User: Which surface of the target does this nanobody cover? The target is a phosphopantetheine-binding protein from Verrucomicrobiae.

Target: MTQSLSEVEAVVRPHLKLLSPEDTLTPEQSLGEAGLDSMASIDLLLDLEERFGVTIDDDNLTENSFATLAEIQNLIELSR

Starting nanobody: QVQLQESGGGLVQPGGSLRLSCAASGRHFGAYTMGWFRQAPGKGREFVASISMRSGRTDYTDSVKGRFTISRDNAKNTMYLQMNNLKPEDTATYYCARALPFYNIRDESNIDHWGQGTQVTVSS

Structure prediction before any mutation:
């Protein structure tokens, strides 16, 4: 099952401290530049696992895994 | 607020054993990678062992492989280092450490929180 980018965005957006509700978030846009910090990355990881019913393997997590929505979408698909 | 508190250090003869504990506080402790570093007098702090609190996957520096075992108890927010067949070269202050999420814990610059340390002395 492939998660839509809109579903991924809905989970990710609350963790982005520098993005206003009116701003568009593209699949390739840097989430770090949008305000995702390392502490929020743990909260986001847990939210993604809960929302999409997956367990993300440590082997698939690097400092770049949460770089963009597209990367997160791919990470979720690898974890099915 | 994250706090890390080591215990279990002491004086032991060569060939002896000690078990170190690191009690941790903080949100989502079970999602982090934790580890032990040590610092001998006059030397830099070096990586000893790590464990993913999520998966239980472990890593060790070469000089302790086969002698030290790192483990976890997520229910108690605690990790352990069982140190067997201790040698005088293992004498150091041992520090509990928590890595930044998803960063390689072997690199000391990736540690976001340190304990205050516990002394291990291996001597006749």
């Amino acid at each position: 099952m492939t998660q839509s980018l809109s579903e991924v965005e809905a989970v990710v957006r609350p963790h982005l401290k520098l993005l206003s509700p009116e701003d568009t978030l593209t699949p390739e846009q840097s989430l770090g530049e949008a305000g995702l910090d390392s502490m929020a990355s743990i909260d986001l990881l847990l939210d993604l696992e809960e929302r999409f019913g997956v367990t993300i393997d440590d082997d698939n997590l690097t400092e770049n895994s949460f770089a963009t929505l597209a990367e997160i979408q791919n990470l979720i698909e690898l974890s099915r | 607020q994250v706090q890390l508190q080591e215990s279990g250090g002491g004086l032991v003869q060569p060939g002896g054993s000690l078990r170190l504990s690191c009690a941790a506080s903080g949100r989502h402790f079970g999602a982090y990678t934790m580890g032990w570093f040590r610092q001998a007098p006059g030397k830099g702090r070096e990586f000893v062992a790590s464990i993913s609190m999520r998966s239980g996957r472990t890593d060790y520096t070469d000089s302790v492989k086969g002698r030290f075992t790192i483990s976890r108890d997520n229910a108690k927010n605690t990790m352990y280092l069982q140190m067997n067949n201790l040698k005088p070269e293992d004498t150091a202050t041992y520090y509990c450490a928590r890595a930044l999420p998803f960063y390689n814990i072997r690199d000391e610059s990736n540690i976001d929180h340190w304990g205050q340390g516990t002394q291990v002395t291996v001597s006749s």

Advisor: It covers a hydrophobic patch (Ile42, Leu45, Leu46, Leu61, Phe66) bordered by acidic residues (Asp43, Glu49, Asp58, Asp59). The binder's CDR1 and CDR3 rest on the patch, while CDR2 faces Glu49, Asp58 and Asp59. Numbering is sequential along each chain, not an antibody scheme.

Every structure and outcome here is a computed prediction, not a laboratory measurement. Each mutant is compared with its parent, the best design so far.

User: Is H28Y with R54Y and R57N a stronger binder, a weaker one, or no change?

Advisor: A far weaker one, by prediction. In the parent, His28 touches the target's Ile42 and Leu46 and hydrogen-bonds to Asp43. Arg54 forms salt bridges with the target's Glu49 and Asp58, and Arg57 with Asp59. The mutant has no reliable pose. Losing positive charge beside these acids may hurt, but no single substitution can be blamed.

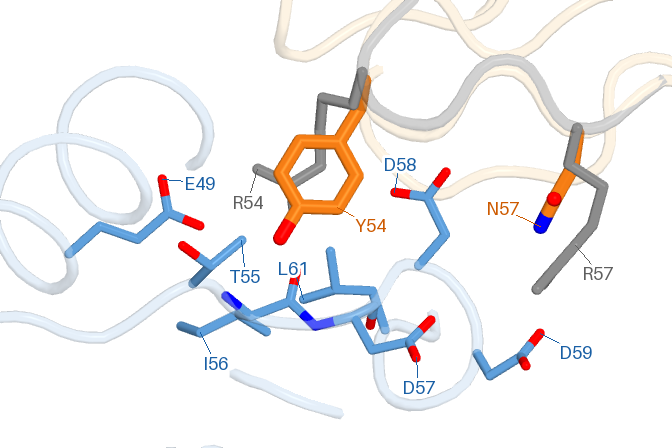
R54Y and R57N laid onto the parent's pose near target Glu49, Asp58 and Asp59, with old side chains gray, new ones orange and target residues blue. Here and below, any dashes link polar atoms that lie close in one sampled model; the text follows the consensus of the predictions, so the two can differ.

User: Does Y32W weaken binding?

Advisor: No, predicted binding is stronger, and this becomes the parent. In CDR1, Tyr32 touches only the target's Ile42, whereas Trp32 also reaches Met39. The larger ring plausibly covers more hydrophobic surface. The binder's Arg27 also gains Met39, while its Phe102 loses Ser41.

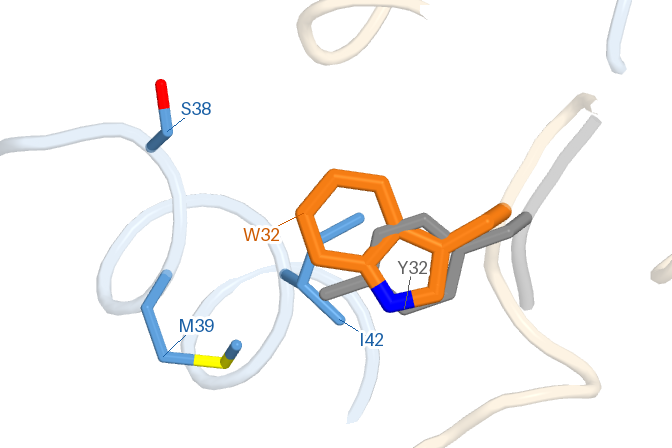
Y32W beside target Ser38, Met39 and Ile42.

User: Would you expect L100F to loosen the hold?

Advisor: Yes, the modelled hold loosens, so the parent stays. In CDR3, Leu100 only grazes the target's Ser38, and Phe100 rests against it. That closer contact does not explain the loss.

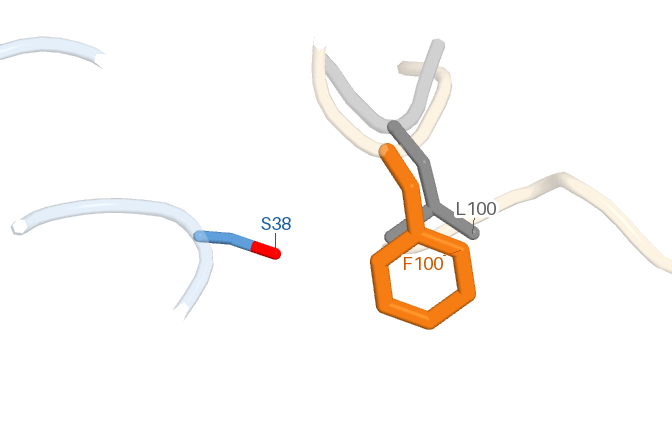
L100F beside target Ser38.

User: Is R57S a favorable change?

Advisor: No, it is predicted to be unfavorable. The binder's Arg57 pairs with the target's Asp59, while the short, neutral serine finds no lasting contact. In this parent, apparently nothing makes up for the salt bridge.

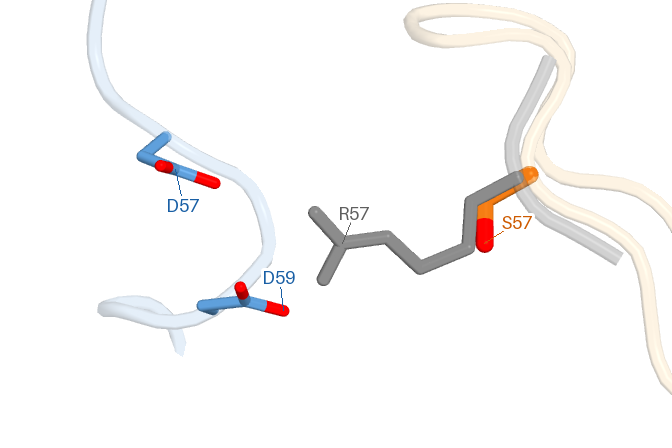
R57S near target Asp57 and Asp59.

User: If the A31V mutant were built, would it beat the parent?

Advisor: Probably not; it is predicted to fall far short. Ala31 in CDR1 lies against the target's Ile42, and with valine the binder cannot be placed confidently. The branched side chain may fit poorly in this parent's arrangement, though no contact shows that.

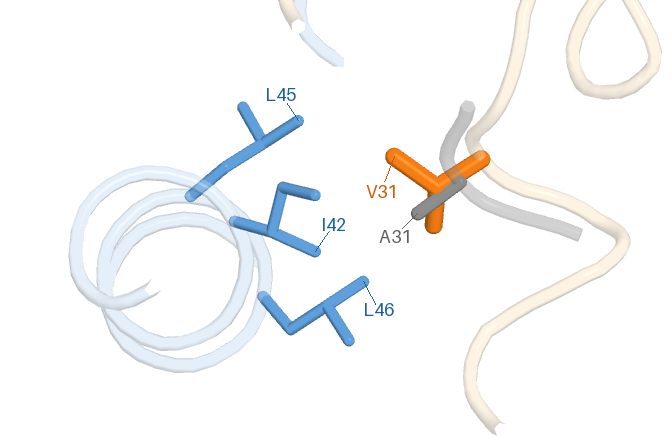
A31V near target Ile42, Leu45 and Leu46.

User: Where does R54Y alone fall: stronger, weaker or unchanged?

Advisor: Far weaker, as computed. Besides its salt bridges, the binder's Arg54 lies against the target's Leu45 and hydrogen-bonds to the backbone of Ile56. Tyrosine leaves no dependable pose, which suggests that a rigid, neutral ring cannot replace a flexible, positive side chain among these acids.

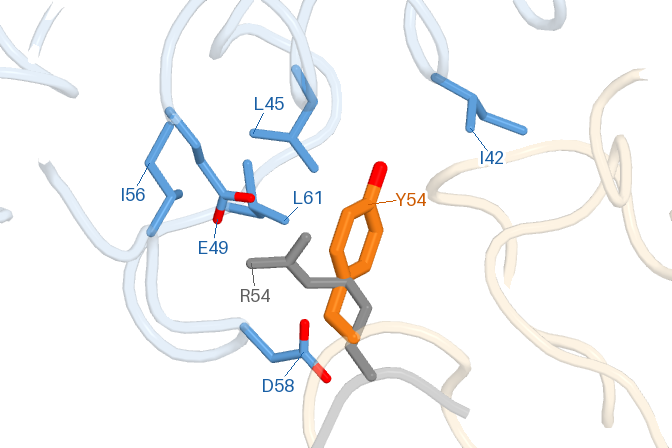
R54Y among target Leu45, Glu49, Ile56 and Asp58.

User: Do W32F and L100F together make a weaker binder?

Advisor: Yes, much weaker in the prediction. The binder's Phe32 keeps the target's Ile42 but loses Met39, which Trp32 reaches. Phe100 has no stable contact where leucine brushes the target's Ser38. The smaller ring at 32 probably adds to the cost of L100F alone.

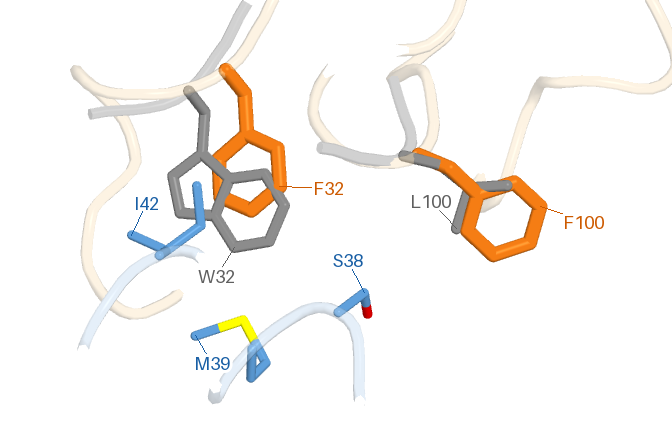
W32F and L100F near target Ser38, Met39 and Ile42.

User: Should P101G loosen the binder's grip?

Advisor: Yes, the predicted grip loosens greatly. Pro101 in CDR3 sits against the target's Ser38, Ser41 and Ile42, and the mutant has no convincing placement. Glycine removes the ring and frees the backbone, so both packing and loop shape may suffer.

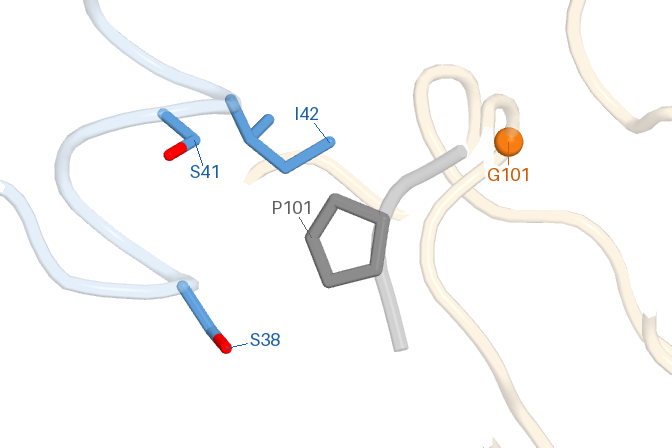
P101G laid onto the parent's pose beside target Ser38, Ser41 and Ile42.

User: Could you say whether A31R with W32R favors binding?

Advisor: No, the pair is predicted to be strongly unfavorable. Both parent residues touch the target's Ile42, and Trp32 also covers Met39. No trustworthy pose remains, perhaps because charged groups suit this hydrophobic spot poorly, despite the acids nearby.

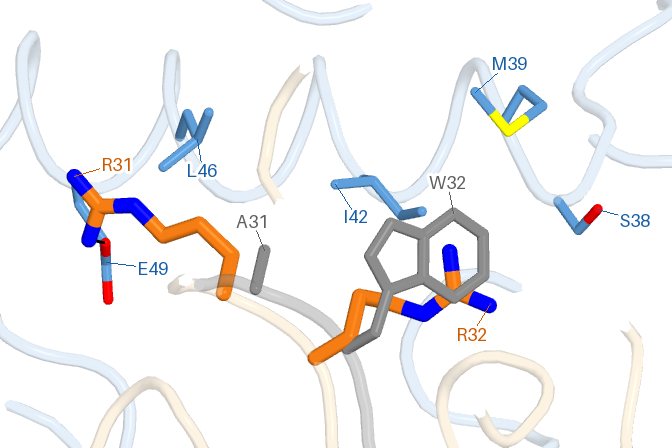
A31R and W32R near target Met39, Ile42, Leu46 and Glu49.

User: Would a mutant with S55R, R57I and F102L outdo the parent?

Advisor: Probably not; its computed binding falls far short. The parent's Ser55 hydrogen-bonds to the target's Asp58, and Arg57 pairs with Asp59. Its Phe102 nestles among the target's Leu45, Leu61, Thr62 and Phe66, with a backbone hydrogen bond to Glu63. The mutant's pose is uncertain, and the effects cannot be separated.

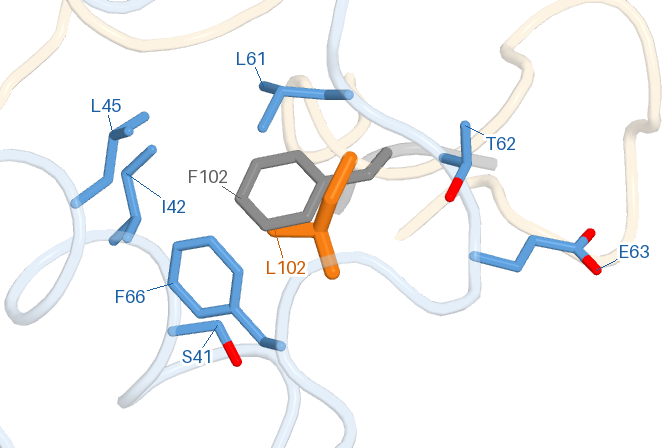
F102L among target Leu45, Leu61, Thr62 and Phe66.

User: Sort L100D: stronger, weaker or no change.

Advisor: About no change in predicted binding, so the parent, carrying only Y32W, stays. Leu100 skims the target's Ser38, whereas Asp100 touches Ile42. The binder's Arg57 gains a salt bridge to the target's Asp57, and Ala31 trades Ile42 for Leu46, but the binder's His28 loses Ile42 and its Arg27 loses Met39. Gains and losses may cancel.

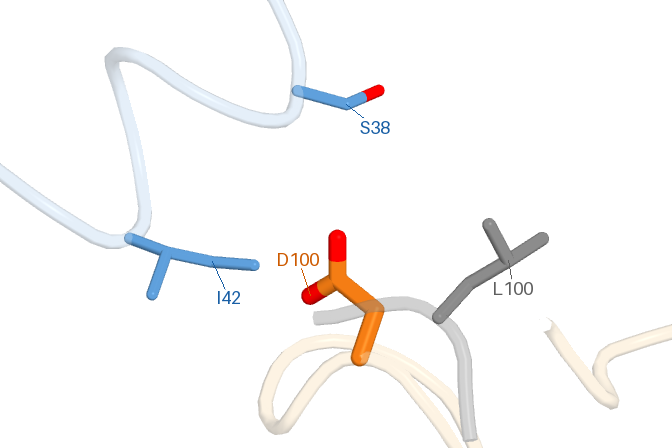
L100D near target Ser38 and Ile42, with the parent laid onto the mutant's pose.

User: Does S52K with M53L make the binder weaker?

Advisor: No, stronger by prediction, and both carry forward. In CDR2, Ser52 hydrogen-bonds to the target's Asp58, while Lys52 lies against it. Neither methionine nor leucine at 53 holds a target contact. Extra positive charge near the acids may help, but neither substitution is tested alone.

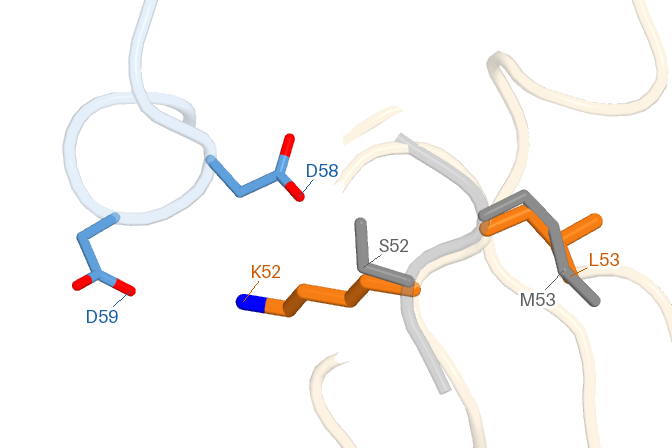
S52K and M53L near target Asp58 and Asp59.

User: Would you expect K52R, P101Q and F102W to loosen the hold?

Advisor: Yes, the modelled hold is far looser. Arg52 only brushes the target's Asp58, which lysine rests on. Gln101 touches the target's Leu61 in place of proline's Ser38, Ser41 and Ile42. Trp102 gains the target's Ser41 and Ile42 but loses Leu45 and the backbone bond to Glu63. CDR3 may be seated less well.

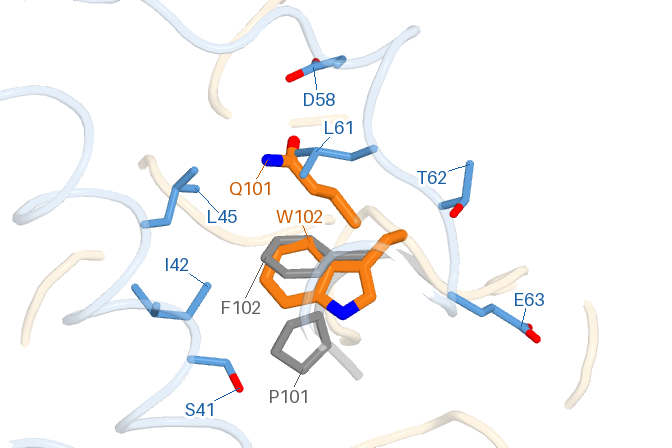
P101Q and F102W near target Ser41, Ile42, Leu61 and Glu63.

User: Is R54K favorable for binding?

Advisor: Yes, the prediction favors it, making it the new parent. Like arginine, Lys54 touches the target's Leu45, pairs with Glu49 and bonds to the Ile56 backbone. The salt bridge to Asp58 gives way to a hydrogen bond from the binder's backbone. The binder's Ser55 adds another to Asp58, and its Lys52 gains a salt bridge with Asp59. Lysine may let CDR2 settle better while preserving the charge.

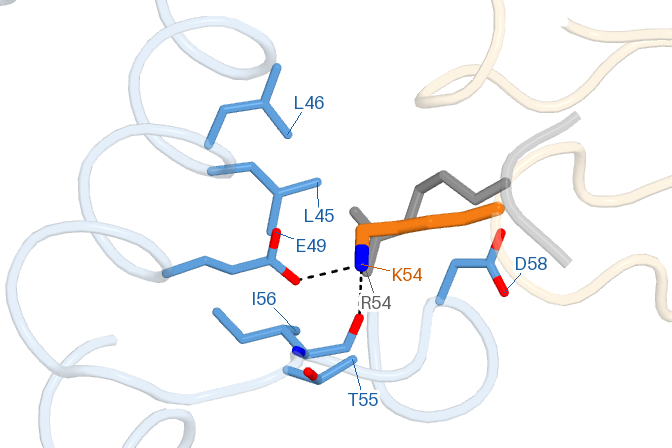
R54K among target Leu45, Glu49, Ile56 and Asp58.

User: If A31V, R57S and L100F were combined, would that beat the parent?

Advisor: Most likely, yes. Predicted binding improves and all three carry forward, although each hurts alone in an earlier parent. Val31 keeps alanine's contact with the target's Ile42. Ser57 hydrogen-bonds to the target's Asp59, replacing arginine's salt bridge. Phe100 covers the target's Ser38, Met39 and Ile42, where leucine hardly reaches Ser38. The rest of CDR3 gains contacts as CDR1 sheds some.

Perhaps the binder's Lys52, now paired with Asp59, makes Arg57 dispensable. The reversal could come from the combination, the changed parent or both.

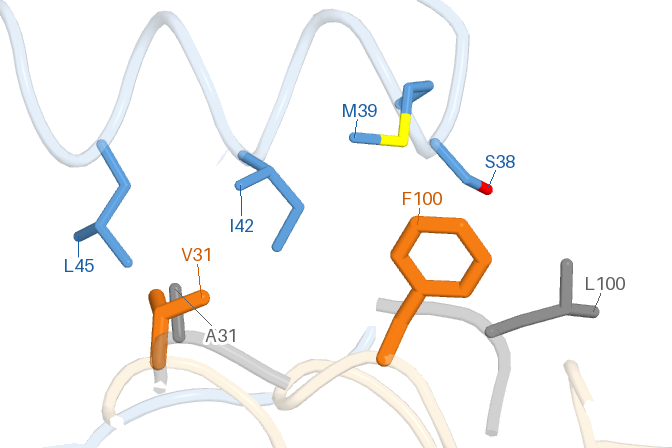
A31V and L100F near target Ser38, Met39, Ile42 and Leu45.

User: Is S57Y with F102H stronger, weaker or unchanged?

Advisor: Far weaker, as predicted, so the parent stays. Ser57 bonds to the target's Asp59 and Phe102 sits against Leu61 and Phe66, but the mutant has no credible pose. Polar histidine may suit that hydrophobic site poorly, or tyrosine may crowd Asp59.

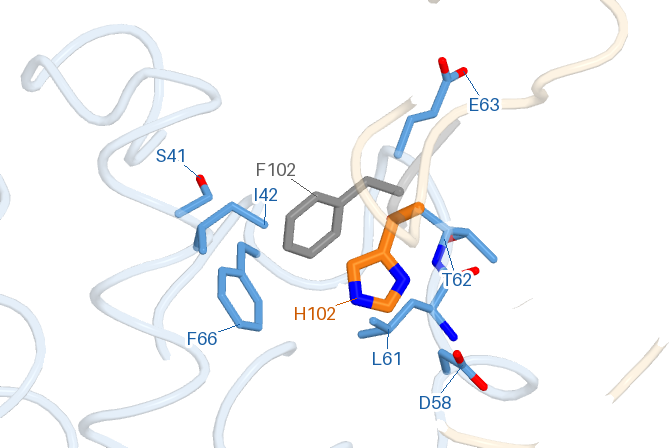
F102H laid onto the parent's pose near target Leu61, Thr62, Glu63 and Phe66.

User: Which design is best overall?

Advisor: The one carrying A31V, Y32W, S52K, M53L, R54K, R57S and L100F. It is predicted to bind far better than the start, with a confidently modelled interface.

Its sequence: QVQLQESGGGLVQPGGSLRLSCAASGRHFGVWTMGWFRQAPGKGREFVASIKLKSGSTDYTDSVKGRFTISRDNAKNTMYLQMNNLKPEDTATYYCARAFPFYNIRDESNIDHWGQGTQVTVSS

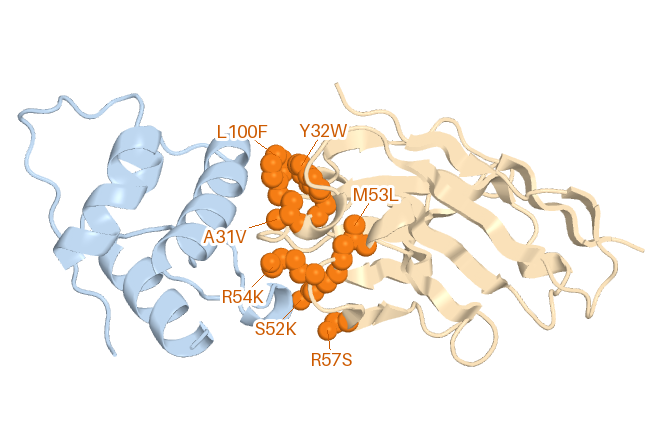
The final complex, target pale blue and binder pale orange, with side chains that differ from the start as orange spheres.

User: What does this target want from a binder?

Advisor: The predictions favor hydrophobic cover for the target's Met39 and Ile42, supplied by the binder's Trp32 and Pro101. They also favor keeping Phe102 against the target's Leu61, Thr62 and Phe66, though it is never changed alone. On the acidic edge, they favor flexible positive side chains: the binder's Lys54 for Glu49, and Lys52 or Arg57 for Asp59, with its Ser55 hydrogen-bonding to Asp58.

They disfavor tyrosine at binder position 54, glycine at 101 and paired arginines at 31 and 32. Val31, Ser57 and Phe100 are favored only as a set alongside the revised CDR2, so their value depends on the surrounding design.